Reading a nanobody interface against a DUF5667 protein

The target is a DUF5667 domain-containing protein from unclassified Candidatus Gracilibacteria, and the sequence used may be just one domain of it. The binding site is mostly helical, with acidic, basic and nonpolar side chains close together.

Target sequence: MDPKKMQSIVGFIIGVCVIGYVGYNRYTVYQINKYVEYNNAQVSADNKLISSANSSTNGKINELLLTSDILATKNMVEKGCNYLKKSANKTKCKETYTKYSQALEKLKNGVTPEVATELDKGSEEIQKLQGILSKEEGIEFK

Starting nanobody: QVQLVESGGGLVQAEGSLRLSCLVSGDTFDRRTVGWYRQAPGKQREFVARIFTDGTLDYADSVRGRFTISKDNSKKTLYLQMGSLQPEDTAVYYCRLGFVILYWGQGTQVTVSS

Folding the sequences together gives this model.
């Protein structure tokens, strides 16, 4: 796993621990462990999708596995969305994750400018939500 | 096929200015994230500046206030206006298209002499 992908996962986990420590120690440890398990499964599934798309596109997709943007987006999986305080942000987070996951699935049919645009927009929106989570909850993303 | 072609690099004295251009073809440039990265000899490629799909600008701390990123969608061209250049800005500058699915240009050399 490249350093940027590892830093994003570790940053999210550390941030959740910091937020939970004040009042949610026992519950937070359980939730972090379940989140880590779920996140690892999603990263593995995403790597499989990217590898499949890469075999169809002359190697341009090889760089997706190294981009911090995909890993940062996956750190906002549905379980991570629940740490956002405001209901509107939780809803936006879950909708954005769903759209991003759907765009990732389209990669198995090859890369098009439309799919690439959908992925850019989804990843950028997730990054904005990560910024909100970091500001409100003290979670640090990289 | 997507192509990115950088130009405008060269030799410039410290405190000088330089403007880089990147012409993009084969993609929906106006709807994509675009940006500049640089790589000094023996160092890892590092982020300089980018324009997100919603038009939001982002700069590395080391260039904030000295560099200005812009684009012209009608010309499919990304620009980097570099001011107050210092020897540590010496690097090959790369244009990048995308935020998730990435395409790179071949790079243009910028050399800042003291």
């Amino acid at each position: 796993m490249d350093p940027k992908k590892m830093q994003s996962i570790v940053g999210f986990i550390i941030g959740v621990c910091v937020i939970g420590y004040v009042g949610y120690n026992r519950y937070t440890v359980y939730q972090i462990n379940k989140y880590v398990e779920y996140n690892n499964a999603q990263v593995s599934a995403d790597n499989k999708l990217i590898s499949s798309a890469n075999s169809s596109t002359n190697g341009k997709i090889n760089e997706l596995l190294l981009t911090s943007d995909i890993l940062a987006t996956k750190n906002m999986v549905e379980k991570g969305c629940n740490y956002l305080k405001k209901s509107a942000n939780k809803t936006k987070c879950k909708e954005t994750y769903t759209k991003y996951s759907q765009a990732l699935e389209k990669l198995k049919n090859g890369v098009t400018p439309e799919v690439a645009t959908e992925l850019d927009k989804g990843s950028e929106e997730i990054q904005k939500l990560q910024g909100i989570l970091s500001k409100e909850e003290g979670i640090e993303f990289k | 096929q997507v192509q990115l072609v950088e130009s405008g690099g060269g030799l410039v004295q410290a405190e000088g200015s330089l403007r880089l251009s990147c012409l993009v073809s084969g993609d929906t440039f106006d709807r994509r994230t675009v940006g500049w990265y640089r790589q000094a000899p023996g160092k890892q490629r590092e982020f300089v500046a980018r324009i997100f799909t919603d038009g939001t600008l982002d700069y590395a701390d080391s260039v904030r206030g000295r560099f200005t990123i812009s684009k012209d969608n009608s010309k499919k061209t990304l620009y980097l206006q570099m001011g107050s250049l210092q020897p540590e800005d010496t690097a090959v500058y790369y244009c990048r298209l995308g935020f998730v699915i990435l395409y790179w240009g071949q790079g243009t050399q910028v050399t800042v002499s003291s």

Nothing here has been assayed: every structure and every effect on binding is a model's prediction. Residues are numbered sequentially along each chain, not by an antibody scheme.

At the start, the binder's CDR1 and CDR2 loops face the target's Asp120, Lys121, Glu124 and Lys128, while CDR3 runs from Glu124 to the nonpolar Val111, Ala116 and Leu119. Each trial mutates the binder and compares it with the incumbent, the best design so far.

Problem 1. Gain, loss or no change from Phe52 to Tyr with Phe99 to Val?

Solution. A predicted gain, and both mutations enter the incumbent. In CDR2, Tyr52 packs against the target's Glu124 as Phe did. In CDR3, Val99 keeps the packing and backbone hydrogen bond with the target's Asp120 but gives up Ser123 and Glu124. The pose shifts, and binder Ile101 trades the target's Leu119 for Leu107. Less nonpolar bulk beside acidic residues may help, but neither mutation can be credited alone.

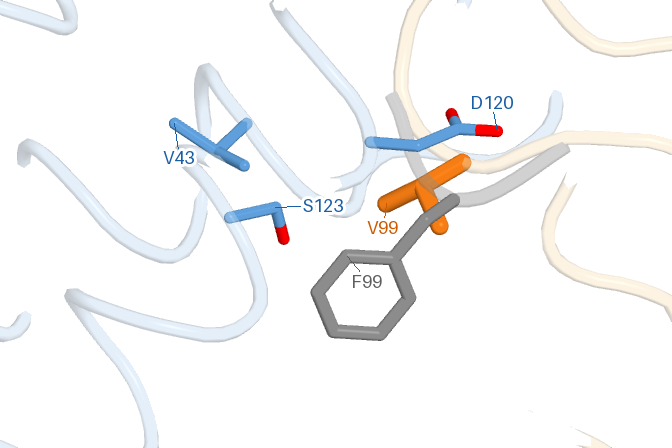
Phe99 to Val near the target's Asp120 and Ser123, with the old binder laid onto the new pose; old side chains are gray, new ones orange and target residues blue. Here and below, any dashes link polar atoms that lie close in one sampled model; the text counts only contacts that most of the models share.

Problem 2. Do Arg32 to His and Thr53 to Val improve or worsen binding?

Solution. They are predicted to worsen it greatly, leaving no reliable pose. In CDR1, Arg32 forms a salt bridge with the target's Asp120 and lies against Ala116 and Thr117. In CDR2, Thr53 hydrogen-bonds to the target's Glu124 through both backbone and side chain. His is shorter than Arg and mostly uncharged, and Val lacks a hydroxyl, so either could be responsible.

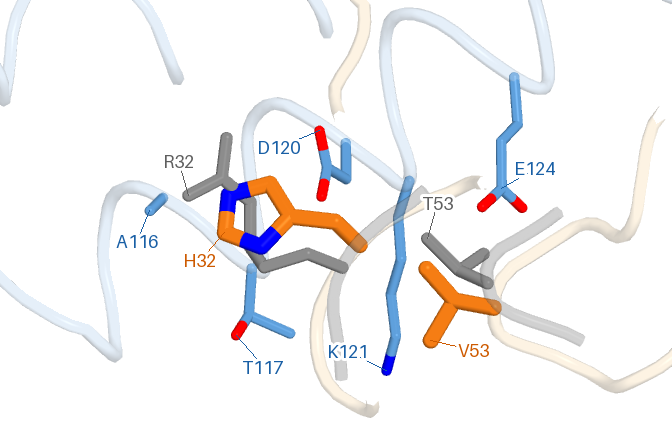
Arg32 to His and Thr53 to Val, with the target's Asp120, Lys121 and Glu124.

Problem 3. How does Arg31 to Asp compare with the incumbent?

Solution. It probably underperforms. Both side chains only graze the target's Thr117 from CDR1. The pose shifts and binder Asp54 moves away from the like-charged Glu124 of the target, which ought to help. The contacts do not explain the loss.

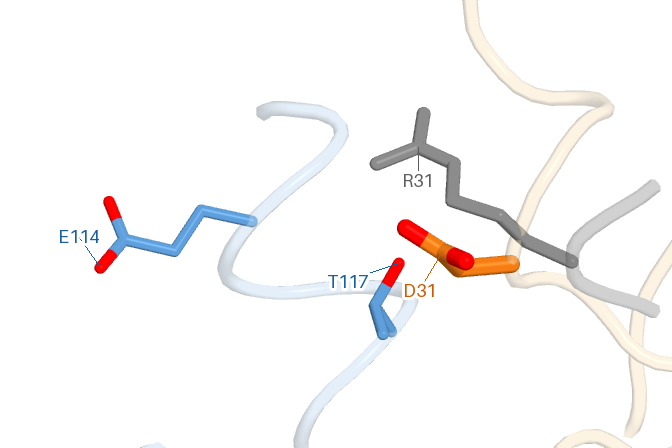
Arg31 to Asp beside the target's Glu114 and Thr117.

Problem 4. Gain, loss or no change from Gly98 to Lys?

Solution. A large predicted loss, with no dependable pose. Gly98 in CDR3 just brushes the target's Asp120. A positive charge looks attractive there, but the loop may lack room for a side chain or need a backbone shape that favors glycine.

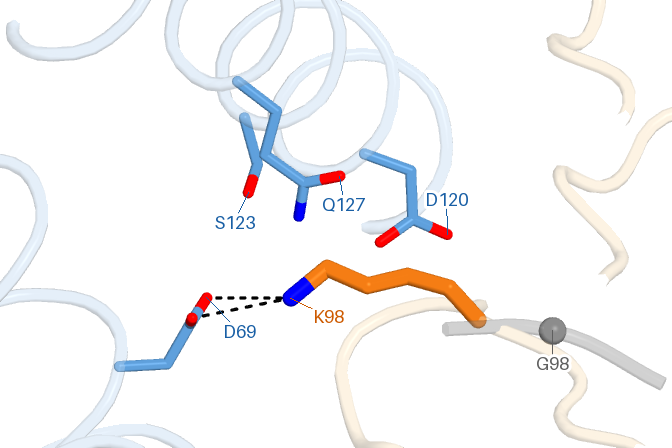
Gly98 to Lys with the target's Asp69, Asp120, Ser123 and Gln127.

Problem 5. Do Arg31 to Ser and Ile101 to Thr improve or worsen binding?

Solution. They worsen predicted binding sharply, and no convincing pose emerges. Arg31 hardly meets the target, whereas Ile101 rests on the target's Leu107, Val111 and Ala116. A smaller, polar Thr plausibly suits that nonpolar patch poorly, though position 31 has also proved sensitive.

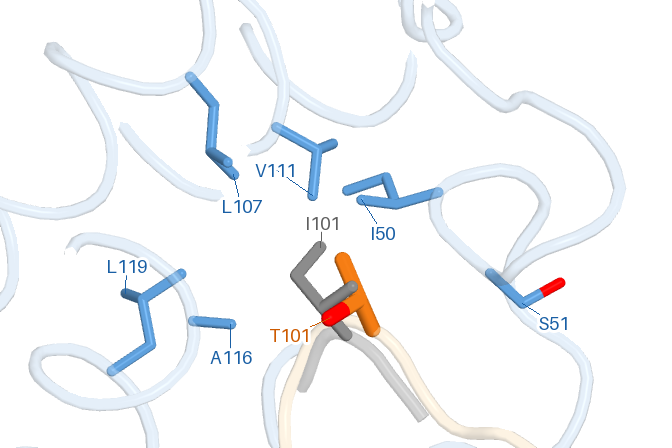
Ile101 to Thr near the target's Leu107, Val111 and Ala116, with the variant laid onto the earlier pose.

Problem 6. How does Leu102 to His with Tyr103 to Asn compare with the incumbent?

Solution. It probably falls short. Both original CDR3 residues lightly touch the target's Ser52. In the shifted pose, His102 skims the target's Asn54 and Asn103 has no lasting contact. Such faint contacts say little about the cause.

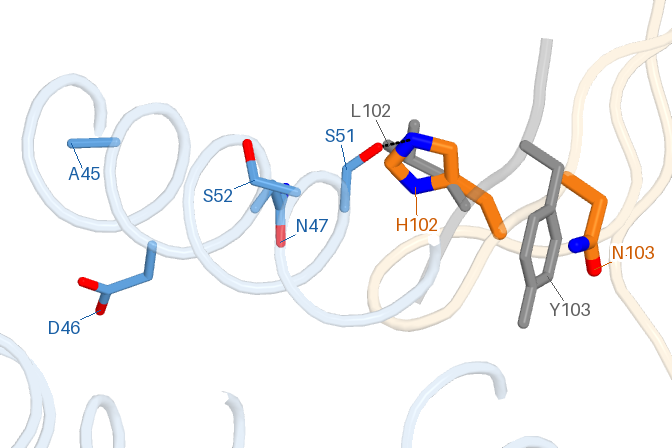
Leu102 to His and Tyr103 to Asn near the target's Asp46, Ser51 and Ser52.

Problem 7. Gain, loss or no change from Arg96 to Asn with Val100 to Pro?

Solution. A large predicted loss, without a trustworthy pose. In this incumbent's CDR3, Arg96 has no steady partner and Val100 sits against the target's Leu119. Proline restricts the backbone and could distort the loop, but the removal of Arg96 may matter too.

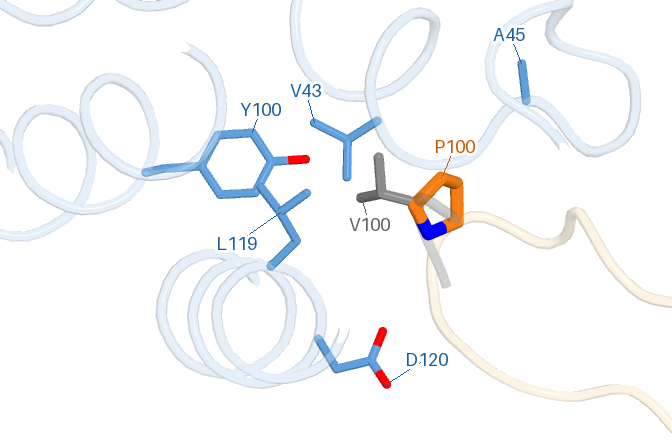
Val100 to Pro near the target's Tyr100, Leu119 and Asp120, with the variant laid onto the earlier pose.

Problem 8. Do Thr33 to Lys and Val100 to Met improve or worsen binding?

Solution. They are predicted to worsen it severely, and the pose becomes uncertain. Thr33 in CDR1 hydrogen-bonds to the target's Glu124 and, through its backbone, to Asp120. Lys complements their charge but may be too long for that geometry. Met likewise replaces compact Val beside the target's Leu119, so the cause cannot be separated.

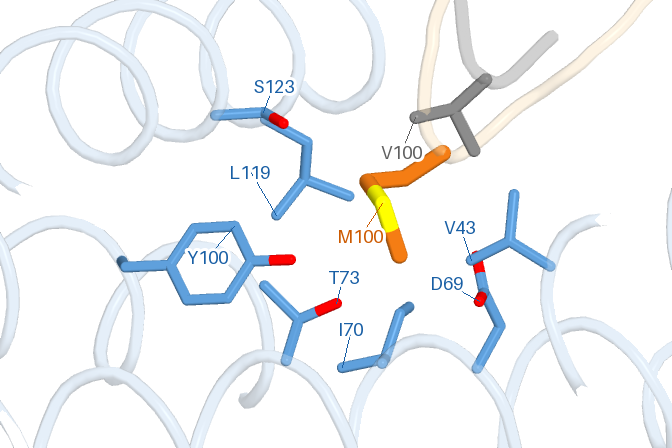
Val100 to Met with the target's Tyr100, Leu119 and Ser123.

Problem 9. How does Tyr52 to Trp with Val100 to Leu compare with the incumbent?

Solution. It probably does worse. Trp52 keeps the target's Glu124 and adds Gln127, while Leu100 keeps Leu119 and adds Ile50. However, the pose shifts, separating binder Arg32 from target Thr117 and binder Thr53 from target Asp120. The extra bulk may buy new contacts at the expense of established ones.

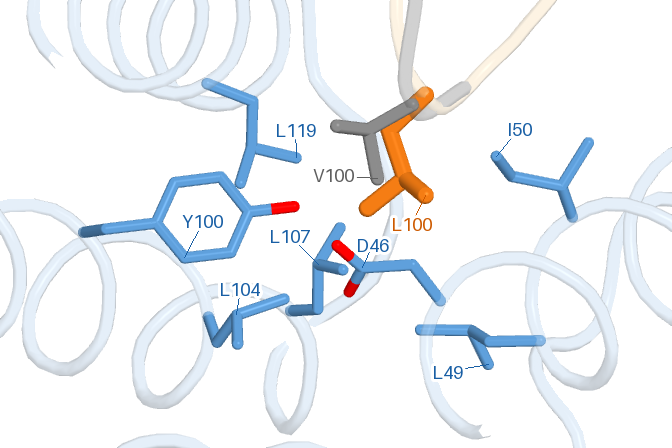
Val100 to Leu among the target's Ile50, Tyr100 and Leu119.

Problem 10. Gain, loss or no change from Val99 to Asn?

Solution. A predicted gain, and Asn99 joins the incumbent. It retains the packing and backbone hydrogen bond with the target's Asp120 and adds a hydrogen bond to Ser123, which Val's side chain cannot make. A small amide seems to suit this polar spot, even though binder Thr28 loses its packing against the target's Pro113.

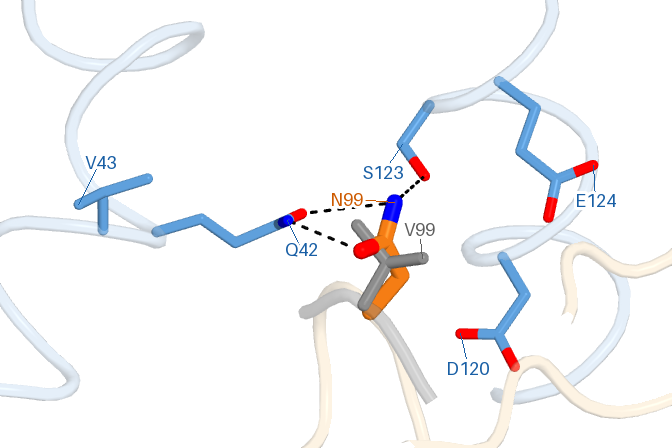
Val99 to Asn beside the target's Asp120, Ser123 and Glu124.

Problem 11. Does Gly98 to Ala improve or worsen binding?

Solution. It worsens predicted binding greatly, with no credible pose. Ala adds only a methyl group near the target's Asp120, yet fares as Lys did. This points to tight space or backbone shape, rather than charge, as the constraint.

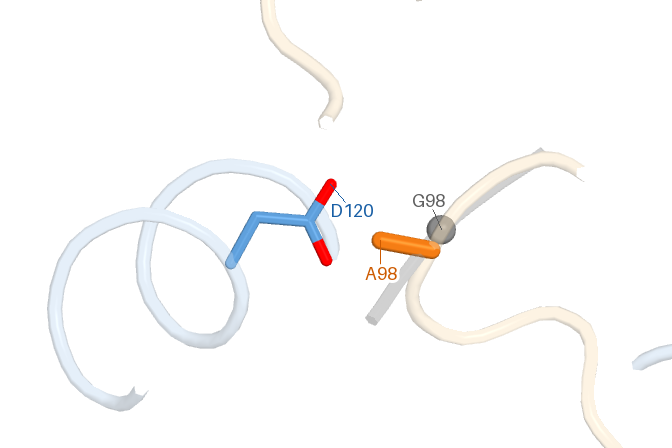
Gly98 to Ala beside the target's Asp120, with the variant laid onto the earlier pose.

Problem 12. How does Arg32 to Leu with Val100 to Trp compare with the incumbent?

Solution. It probably does far worse, and no pose is reliable. Leu cannot reproduce Arg32's salt bridge with the target's Asp120. Trp puts a large ring where Val100 nestles against the target's Tyr100 and Leu119. Lost charge, crowding or both could account for it.

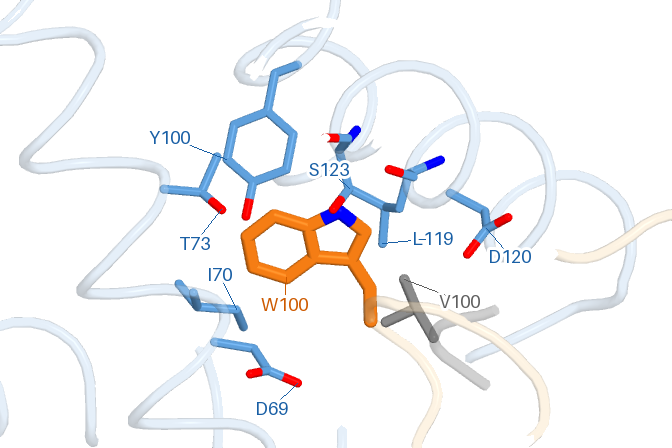
Val100 to Trp with the target's Tyr100, Leu119 and Asp120.

Problem 13. Gain, loss or no change from Ile101 to Lys with Tyr103 to Phe?

Solution. A large predicted loss, with the binder's placement unresolved. Lys brings charge to where Ile101 meets the target's Leu107 and Val111. Phe merely removes a hydroxyl from Tyr103, which grazes the target's Asn58 and Val111. Lys is the likelier cause, echoing Thr at this position, but neither is tested alone.

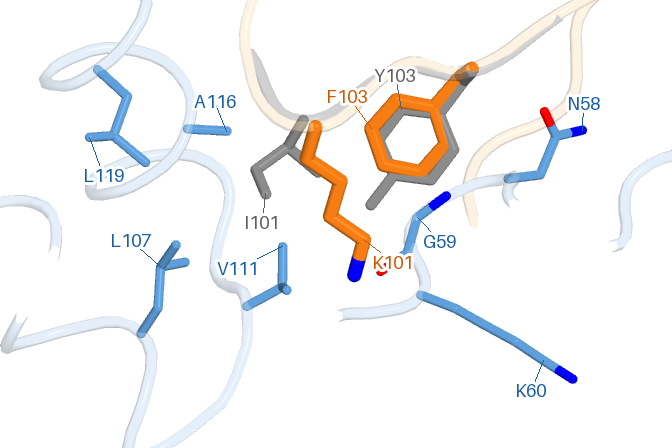
Ile101 to Lys and Tyr103 to Phe near the target's Asn58, Leu107 and Val111, with the variant laid onto the earlier pose.

Problem 14. Do Arg32 to Tyr and Asp54 to Gln improve or worsen binding?

Solution. They are predicted to worsen it greatly. Tyr32 still covers the target's Ala116 and Thr117 but loses the salt bridge to Asp120. In CDR2, Gln54 escapes the repulsion from the target's Glu124 but forfeits a salt bridge to Lys128. As the pose shifts, binder Thr53 leaves target Lys121 and binder Asn99 stops packing on target Asp120. The lost charge pairs probably outweigh the relief.

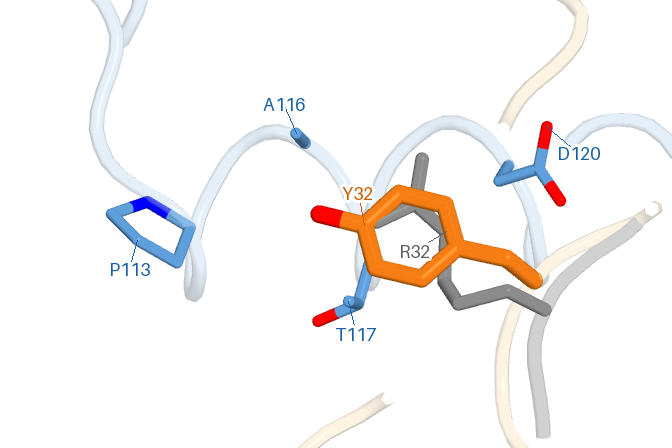
Arg32 to Tyr near the target's Ala116, Thr117 and Asp120, with the old binder laid onto the new pose.

Problem 15. How does Arg96 to Tyr compare with the incumbent?

Solution. It probably underperforms by a wide margin. In this incumbent, Arg96 forms a salt bridge with the target's Asp46, whereas Tyr finds no stable partner. The pose moves and binder Thr53 loses its packing against the target's Asp120. This lone mutation suggests that the arginine helps position the binder.

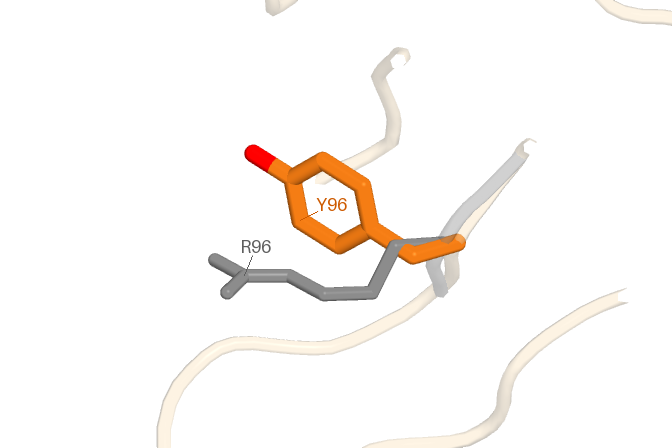
Arg96 to Tyr, with the old binder laid onto the new pose and no target residue close enough to draw.

Problem 16. Gain, loss or no change from Arg50 to Leu with Tyr103 to Gln?

Solution. A large predicted loss. Neither Arg nor Leu at CDR2 position 50 holds a target contact, and Gln103 gives up only light touches on the target's Asn58 and Val111. The pose shifts, but the contacts leave so large a drop unexplained.

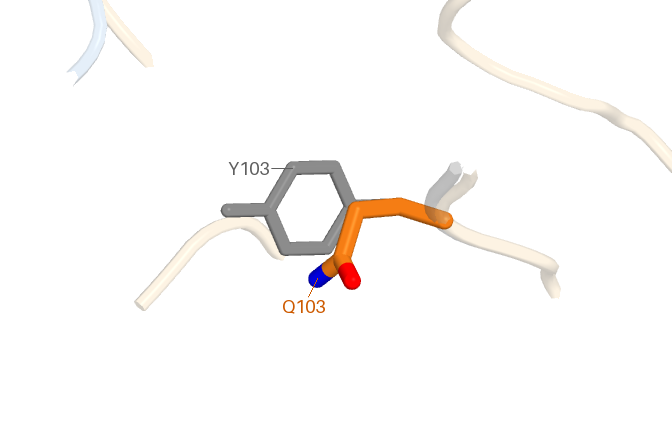
Tyr103 to Gln, with the old binder laid onto the new pose and no target residue close enough to draw.

Problem 17. Does Leu102 to His improve or worsen binding?

Solution. It worsens predicted binding. Leu102 has no persistent contact here, while His gains a hydrogen bond to the target's Ser51 and a backbone one to Asn54. Binder Thr28 regains the target's Pro113, but binder Asn99 loses its packing against Asp120. Both variants carrying His102 fall behind, so it may unsettle the loop more than its peripheral contacts repay.

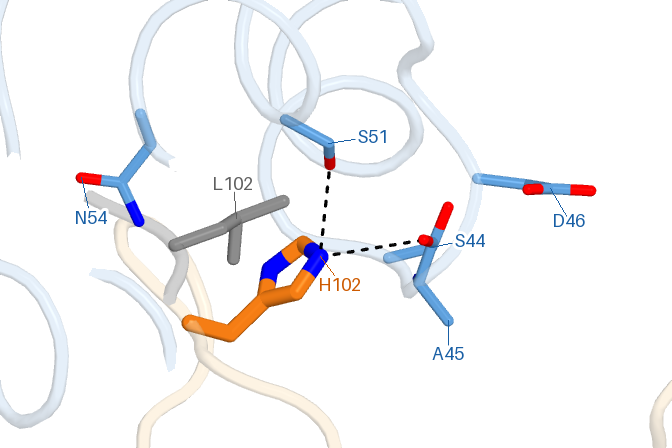
Leu102 to His with the target's Asp46, Ser51 and Asn54.

Problem 18. How does Val100 to Tyr compare with the incumbent?

Solution. It probably does much worse. Val packs against the target's Tyr100 and Leu119. In a shifted pose, the binder's new Tyr instead meets the target's Ile50 and hydrogen-bonds to Asp69. The ring seems too large for Val's place, consistent with the losses in trials containing Met, Leu and Trp here.

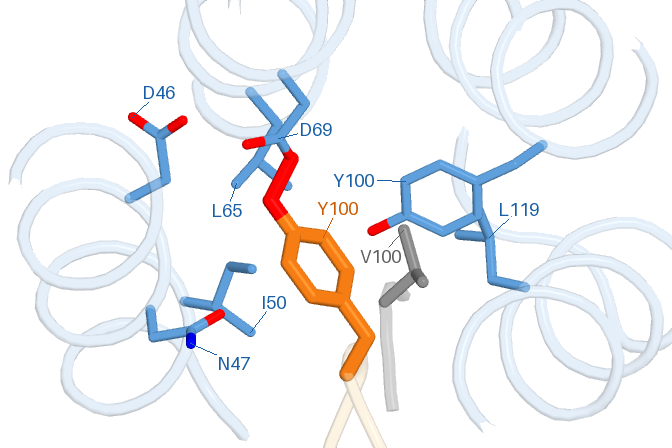
Val100 to Tyr with the target's Ile50, Asp69, Tyr100 and Leu119.

The best design overall is that of trial 10, which differs from the start by Phe52 to Tyr and Phe99 to Asn. It is predicted to be far better than the starting nanobody, with moderate confidence in the modelled interface.

Final nanobody: QVQLVESGGGLVQAEGSLRLSCLVSGDTFDRRTVGWYRQAPGKQREFVARIYTDGTLDYADSVRGRFTISKDNSKKTLYLQMGSLQPEDTAVYYCRLGNVILYWGQGTQVTVSS

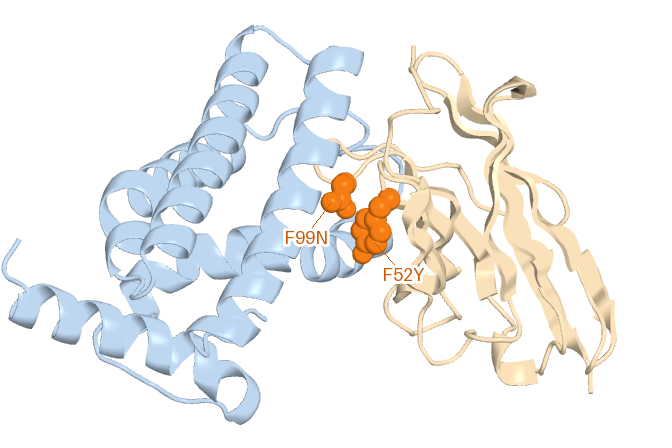
The final complex, with the target pale blue, the binder pale orange and the side chains that differ from the start as orange spheres.

The predictions favor a binder that meets the target's Asp120 and Glu124 with well-placed polar groups: Arg32 for the salt bridge, and Thr33 and Thr53 for hydrogen bonds. Binder Asn99 adds a hydrogen bond to the target's Ser123, as do Tyr52 to Gln127 and Thr28 to Thr117. Further charge pairs join binder Arg96 to target Asp46 and binder Asp54 to target Lys128.

On the nonpolar side, they favor compact Val100 against the target's Tyr100 and Leu119, and Ile101 against Leu107 and Val111, with glycine kept at binder position 98. The evidence is most direct at positions 96, 98, 99 and 100, where single mutations are tested.

The predictions argue against any side chain at binder position 98, extra bulk at 100, polar or charged groups at 101, and removing the salt bridges. They also discourage Asp31 and His102: a residue with little contact is not necessarily free to change, and a new contact may cost more than it brings.